An antibody Fv against an ArsD family protein

The starting design is an antibody Fv that rests its VH CDR3 and VL loops on helices and an adjoining loop of its target, an arsenic metallochaperone ArsD family protein from Carnobacterium divergens. Nothing here is measured: the structures and all effects on binding are model predictions.

Target sequence: MINIVYYIHEDDRVIEESINFLAFQTINNSDYQKNYTILKNEKFKTSIKYINLKNIDVINKNIKELIKKEKNCLPMVTINDNLFCKKRILTIKELSKLLDIGFNIQEQEDF

Starting design: VH: EVQLEESGPELVRPGTSVKISCKASGYTFTRYSIGWVKQRPGHGFEWIGDIIPGNGRTTNNEKFRGKAILTADTSSSTAYMQLSSLTSEDSAVYFCARNDRVQPMLDYWGQGTSVTVSS VL: DIVLTQAAFSNPVTLGASASISCRSSKSLLNSNGYAFVYWYLQKPGQSPQLLIYQALFRFSGAPDRFSGSGSGTDFTLRISRVEAEDVGVYYCAQGVELPLTFGGGTKLEIK

Backbone model:
Amino acid sequence: MINIVYYIHEDDRVIEESINFLAFQTINNSDYQKNYTILKNEKFKTSIKYINLKNIDVINKNIKELIKKEKNCLPMVTINDNLFCKKRILTIKELSKLLDIGFNIQEQEDF
Amino acid sequence: EVQLEESGPELVRPGTSVKISCKASGYTFTRYSIGWVKQRPGHGFEWIGDIIPGNGRTTNNEKFRGKAILTADTSSSTAYMQLSSLTSEDSAVYFCARNDRVQPMLDYWGQGTSVTVSS
Amino acid sequence: DIVLTQAAFSNPVTLGASASISCRSSKSLLNSNGYAFVYWYLQKPGQSPQLLIYQALFRFSGAPDRFSGSGSGTDFTLRISRVEAEDVGVYYCAQGVELPLTFGGGTKLEIK
């Protein structure tokens, strides 16, 4: 089972307005994940952790240490508790390959 | 709850213009586009185009080039479609619908606006 | 433009029976990565369309589980198990693989 976690600064509007974030929000949905399980006989989990001063101490110890060790390391993505990337989120192509799912962006050339 | 509320019916003369509004609520207006669709008996549904409210960019069906102009006002969460140079061919029900930006999926629709062009 | 073809009427069904509605496309509805972009809508009398199925197979939020999609390439089917009186209306397929977005002509569900 694939578990994808995004760690994002609470006020990061650039990330939240990006097309890659919109793609993640499409799959960060219980009905979508239920459909995925029925159709592929597999499960995945997603979550978004918005990082602020109040919640830094309740997140995973390894992630907390990475945030303390490197200034401006957010956003970060873990897959099954392993750091996959930092200073960015997954692209649409990465999401599509990871989960074997399709996107079709009508506002861009490869449409 | 996602809702799209369209403006009321229009009875207009040929050669005039009409502007239909579509007020969105229950979701983050700038995260989806608004699509516009025409429905007539015998022609089914025809996609007119989409607008991304946050930046005003449109994607238009060439069939409606020069006929329909799409705009949006993010402060009121309202999209607009202006139809110009009206003829009897423009008499239809016009729907706005919320469209997913990462896949074409018109998921929630307005109630439709009837436009009747008569002499 | 991609043309989607539907029969104007379904085979009549009794309440509680199953119905099938077909959609045939003039070209493949798979994108370059092999994913289908086909949608099914129901327009009940006097109402706006409601989305039932997206990406050929996925049931939209709130759509009853008696609706399911199938097919690939150019031929797609909407199945309705245990048809209810509230299922009366016109069913449209639509494609999202290329612009302009296009719809089938609609299939009216008949209950006998």

Numbering runs sequentially along each chain, and binder residues are marked VH or VL. VH V102 lies against target I19, L22, A23 and F103 and pairs its backbone with target N104. VL Y35 and F37 cover target residues 100–104, while VL CDR2 meets the target surface from D31 to L39. Each variant is built on and compared with the template, the best design so far.

1. Does VH T59R reduce predicted binding? Yes, it does. This CDR2 threonine only grazes target Q106, whereas the longer arginine hydrogen-bonds to it. That added bond does not explain the decline, and the starting design remains the template.

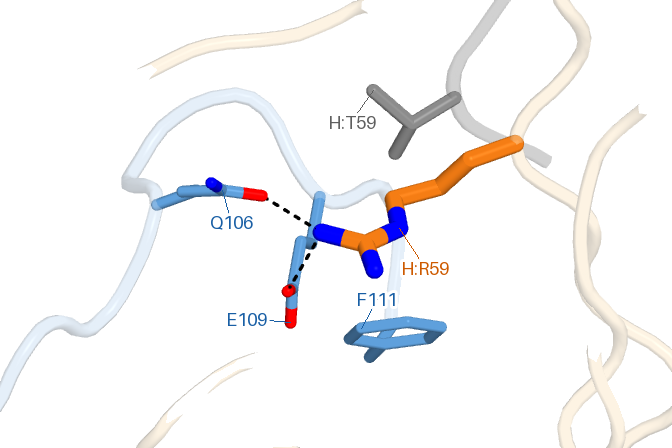
VH T59R near target Q106, E109 and F111, with the old side chain gray, the new one orange and target residues blue. Throughout, dashed lines are the polar contacts of just the one model drawn; the description keeps to bonds found in a majority of the models.

2. How does VH I52L affect the computed favourability of binding? It goes up, and this variant becomes the template. Isoleucine in CDR2 rests on target E107, leucine on Q108. VH Y32 gains target L22 and VH R57 gains target Q108 and D110, although VH R31 leaves L22 and VH R101 loses its salt bridge to target E107. Shifting the side-chain branch may let the target's tail settle better.

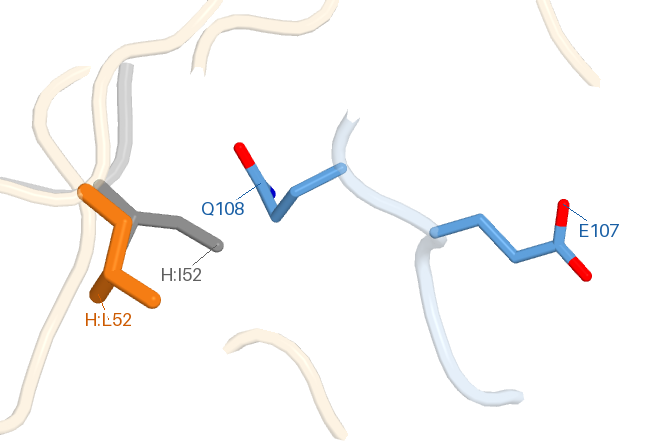
VH I52L with target E107 and Q108.

3. Is VL L57I a gain, a loss or neutral for predicted binding? A loss, so leucine stays. Both CDR2 side chains touch target L39. VL Y35 adds hydrogen bonds to the target backbone, but VH Y32 loses target L22. The contacts offer no clear cause.

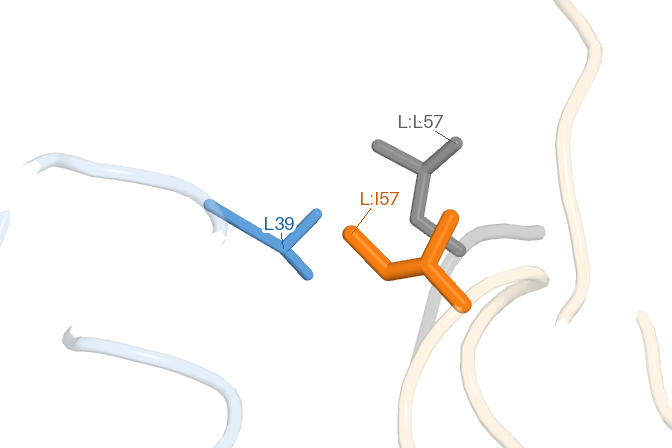
VL L57I with target L39.

4. How does VL S61K change predicted affinity? It probably lowers it sharply, and is dropped. The CDR2 serine hydrogen-bonds to target D31; with lysine, the model finds no reliable binding arrangement. Despite its complementary charge, lysine may be too long for this spot.

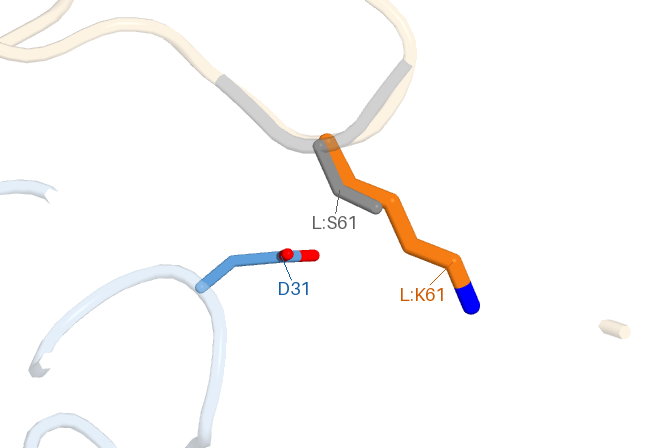
VL S61K, laid onto the earlier design's pose, with target D31.

5. Does VH R57Y weaken modelled binding? Yes, greatly, and the template stands. The CDR2 arginine lies against target Q108 and forms a salt bridge with D110. Tyrosine cannot supply that charge, which may be why the variant has no dependable placement.

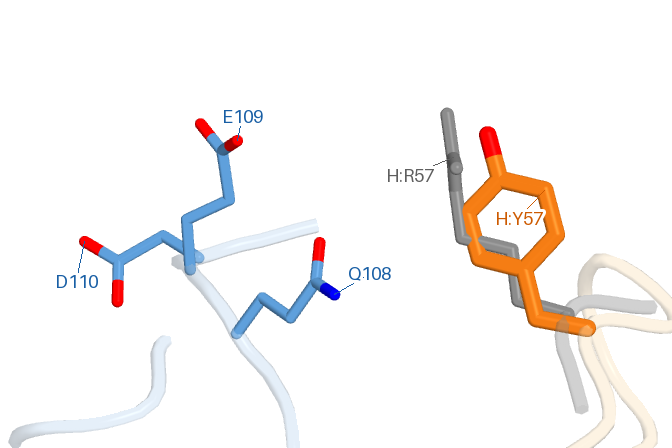
VH R57Y with target Q108, E109 and D110.

6. How do VH V102L, VL S61I and VL G96S together affect the computed favourability of binding? It falls steeply, and none is kept. In the template, the valine fills a hydrophobic patch, the serine bonds to target D31 and the glycine backbone bonds to target N104. All three replacements add bulk, but the complex is too uncertain to single one out.

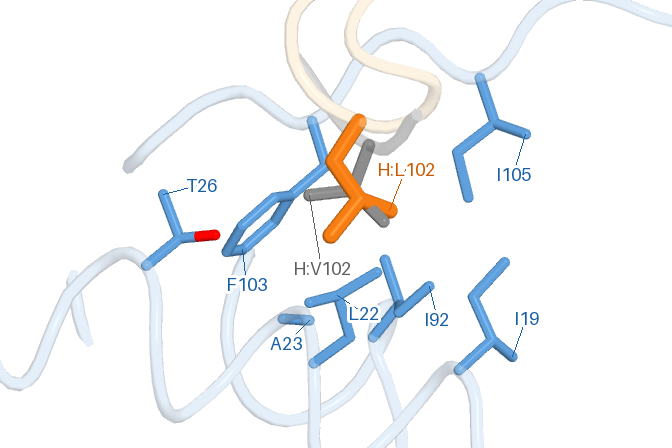
VH V102L with target I19, L22, A23, T26, I92, F103 and I105.

7. Is VL F37Y a predicted gain, loss or neutral change? A large loss, so phenylalanine stays. Its CDR1 ring lies against target G102, F103 and N104. The variant yields no trustworthy complex, suggesting that the added hydroxyl lacks room or a partner beside this loop.

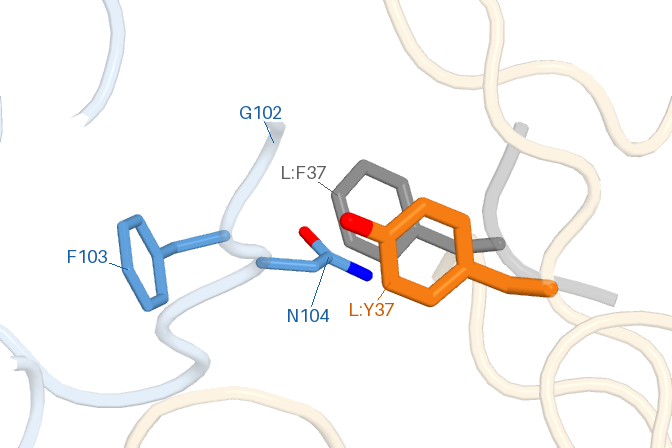
VL F37Y with target G102, F103 and N104.

8. How do VH R31F, VH V102P and VL Y35F change predicted affinity? They probably lower it greatly and are discarded. The template's arginine forms a salt bridge with target E16, its valine pairs backbones with target N104, and its tyrosine bonds to target D100. The substitutions remove a charge, a backbone NH and a hydroxyl, respectively. No convincing arrangement emerges, and any of them could be responsible.

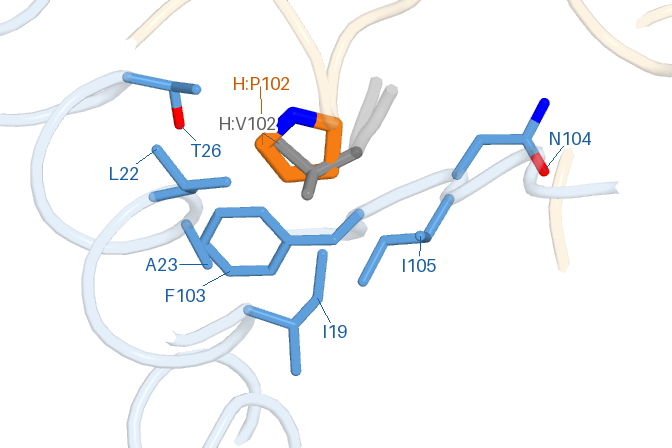
VH V102P with target I19, L22, A23, T26, F103, N104 and I105.

9. Does VH D100R reduce predicted binding? No, binding roughly holds, and the template is retained. The CDR3 aspartate skims target L22 and T26, while arginine rests against T26. VH V102 and Q103 gain contacts, but V102 loses its backbone bond to target N104, so the changes may cancel.

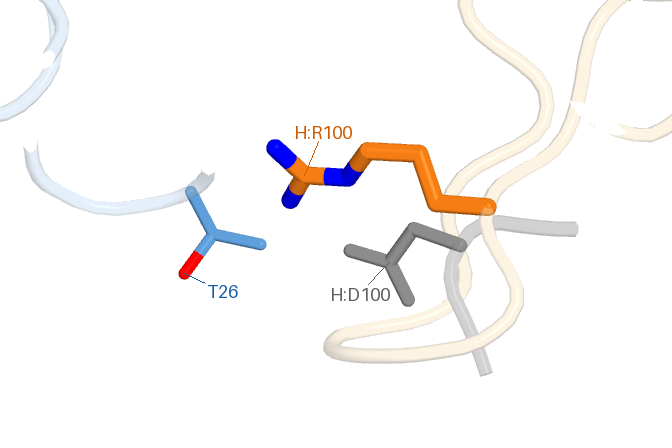
VH D100R with target T26.

10. How does VH T58N affect the computed favourability of binding? It is essentially unaffected, and threonine stays. The CDR2 threonine pairs its backbone with target E109; asparagine only brushes that stretch, and VH R65 loses its salt bridge to E109. These links therefore seem dispensable.

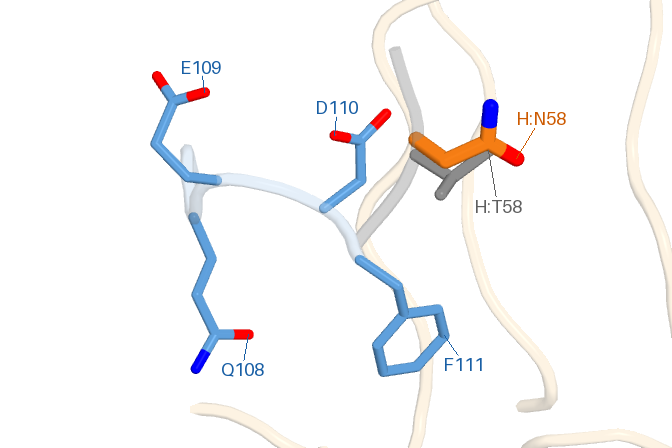
VH T58N with target Q108, E109, D110 and F111.

11. Is the combination of VH T59R, Q103F and P104N a gain, a loss or neutral for predicted binding? A gain, and all three enter the template. The glutamine in CDR3 hardly engages the target, whereas phenylalanine nestles against target T26, Y32, I101 and F103, a largely hydrophobic site suited to a ring. Asparagine keeps proline's contact with target N104 and adds a bond to Q106. Arginine trades threonine's bonds to target E107 and Q108 for one to Q106. Since T59R alone hurt on the starting design, the CDR3 pair plausibly drives the gain, but neither is tested separately.

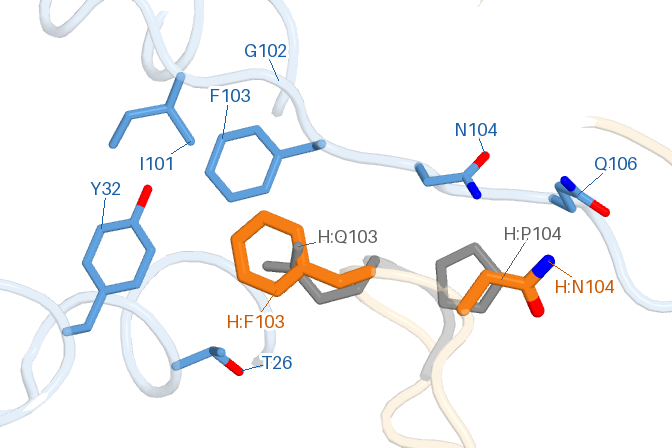
VH Q103F and P104N with target T26, Y32, I101, G102, F103, N104 and Q106.

12. How does VH D100N change predicted affinity? It probably raises it, making this the template. Where aspartate scarcely reaches target L22 and T26, asparagine sits against L22 and hydrogen-bonds to T26. VH T30 and R31 also gain links to target E17, E16 and F21, though a few contacts elsewhere lapse. A compact, neutral amide may suit this uncharged surface better than either aspartate or arginine.

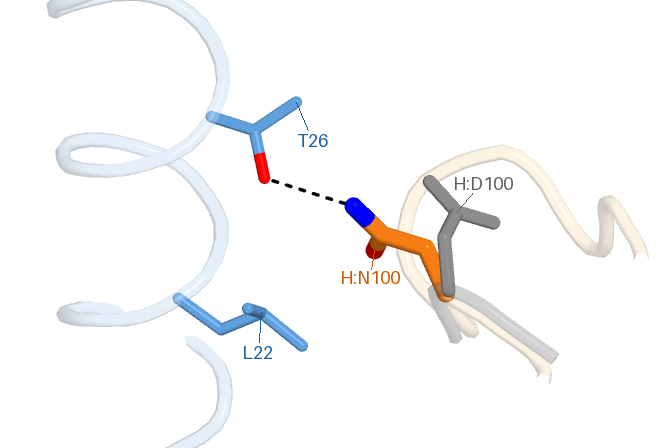
VH D100N with target L22 and T26.

13. Do VH Y32K, VL Y35L and VL F37Y reduce predicted binding? Yes, severely, and all are dropped. The original CDR1 rings touch target L22, I101 and G102, and N104, respectively, and VL Y35 bonds to target D100. The variant cannot be placed reliably. F37Y was damaging alone and may suffice here, leaving the other two unresolved.

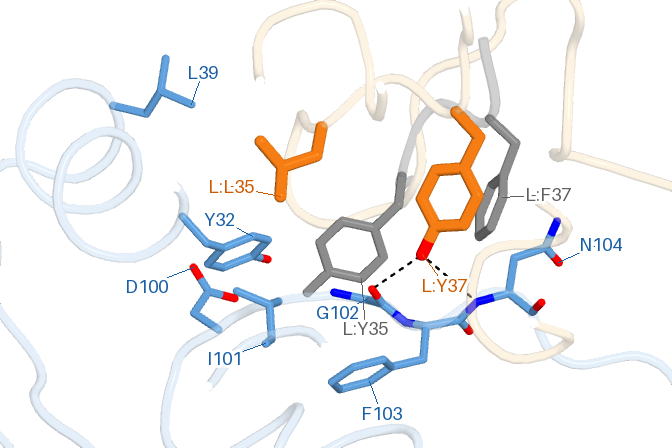
VL F37Y and Y35L with target Y32, L39, D100, I101, G102, F103 and N104.

14. How does VH V102L alone affect the computed favourability of binding? It drops sharply, so valine stays. Leucine retains the backbone bond to target N104 and most of the hydrophobic contacts, exchanging target T26 for I19. However, VH T30, R31 and N100 lose links to target E17, E16 and L22. The larger side chain may push its neighbours off the helix.

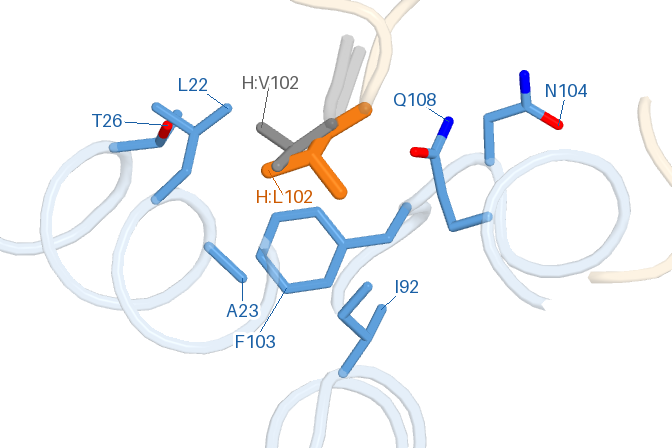
VH V102L with target L22, A23, T26, I92, F103, N104 and Q108.

15. Is VH R57S a predicted gain, loss or neutral change? A large loss, and it is discarded. Arginine now only grazes target D110, and serine makes no lasting contact. So small a difference hardly explains the drop, but together with R57Y it suggests that positive charge near the target's acidic tail matters.

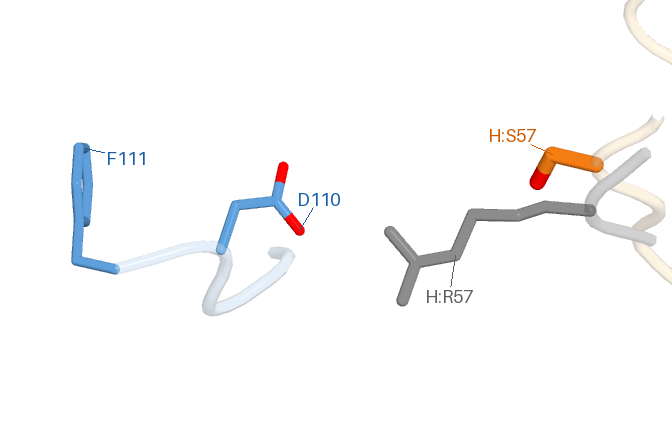
VH R57S with target D110 and F111.

16. How do VH Y32L, VH N55D and VL Y35R change predicted affinity? They probably lower it greatly, and the template stands. Leucine keeps tyrosine's contact with target L22, while aspartate loses asparagine's faint touch on target F111. Arginine turns the hydrogen bond to target D100 into a salt bridge, but loses target I101 and approaches the like-charged K40. The binder shifts, and VH T30 and R31 lose helix contacts. Repulsion may contribute, though no substitution is isolated.

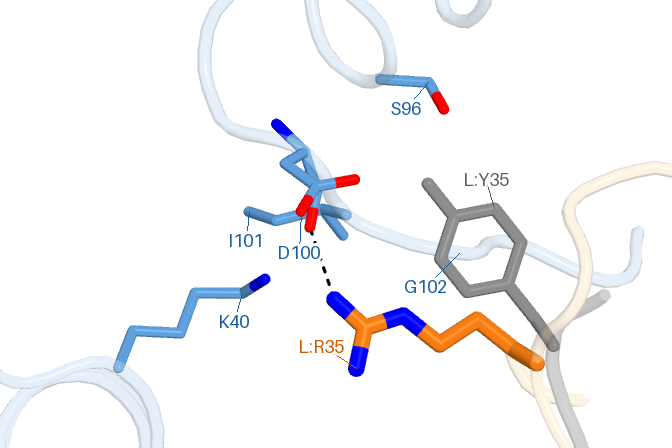
VL Y35R with target K40, S96, D100, I101 and G102.

17. Do VH R57H, VH F103H and VL L57Y weaken modelled binding? Yes, greatly, and none is kept. VH H57 touches target F111 instead of skimming D110, and VL Y57 still meets target L39. VH H103 bonds to the target G102 backbone but gives up phenylalanine's contacts with target T26, Y32 and I101. Lost packing and lost charge are both plausible causes.

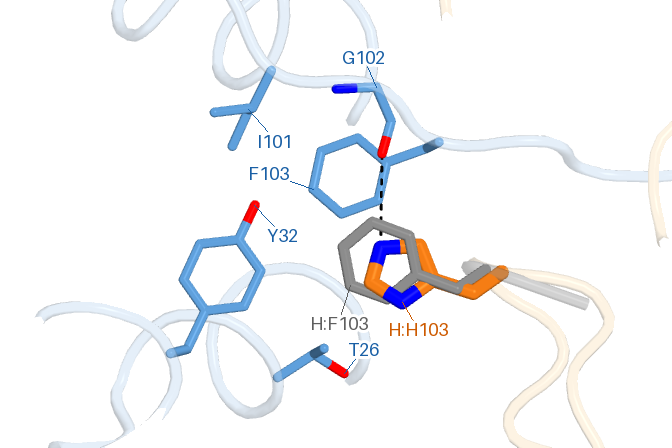
VH F103H with target T26, Y32, I101, G102 and F103.

The best design is variant 12, carrying VH I52L, T59R, D100N, Q103F and P104N. It is predicted to bind far better than the start, with a confidently modelled interface.

Final design: VH: EVQLEESGPELVRPGTSVKISCKASGYTFTRYSIGWVKQRPGHGFEWIGDILPGNGRTRNNEKFRGKAILTADTSSSTAYMQLSSLTSEDSAVYFCARNNRVFNMLDYWGQGTSVTVSS VL: DIVLTQAAFSNPVTLGASASISCRSSKSLLNSNGYAFVYWYLQKPGQSPQLLIYQALFRFSGAPDRFSGSGSGTDFTLRISRVEAEDVGVYYCAQGVELPLTFGGGTKLEIK

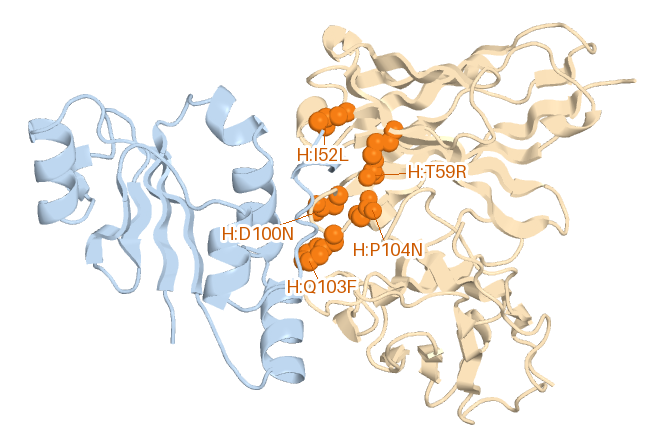
The whole final complex, with the target pale blue, the binder pale orange and side chains that differ from the start as orange spheres.

The predictions favor an interface centred on VH CDR3. They prefer a compact valine at VH 102, against target L22, A23, I92 and F103, with its backbone paired to target N104. Beside it, they favor a neutral amide at VH 100 for target T26 and, less certainly, a hydrophobic ring at VH 103 for target Y32 and I101.

Around that core, they favor leucine at VH 52, arginine at VH 57 near the acidic tail, phenylalanine at VL 37 against the target loop, leucine at VL 57 on target L39 and a small serine at VL 61 for target D31. VH R31 and VL Y35 supply polar links to target E16 and D100, though neither is varied alone. The models argue against enlarging VH 102 or VL 61, adding a hydroxyl at VL 37, or removing the charge at VH 57.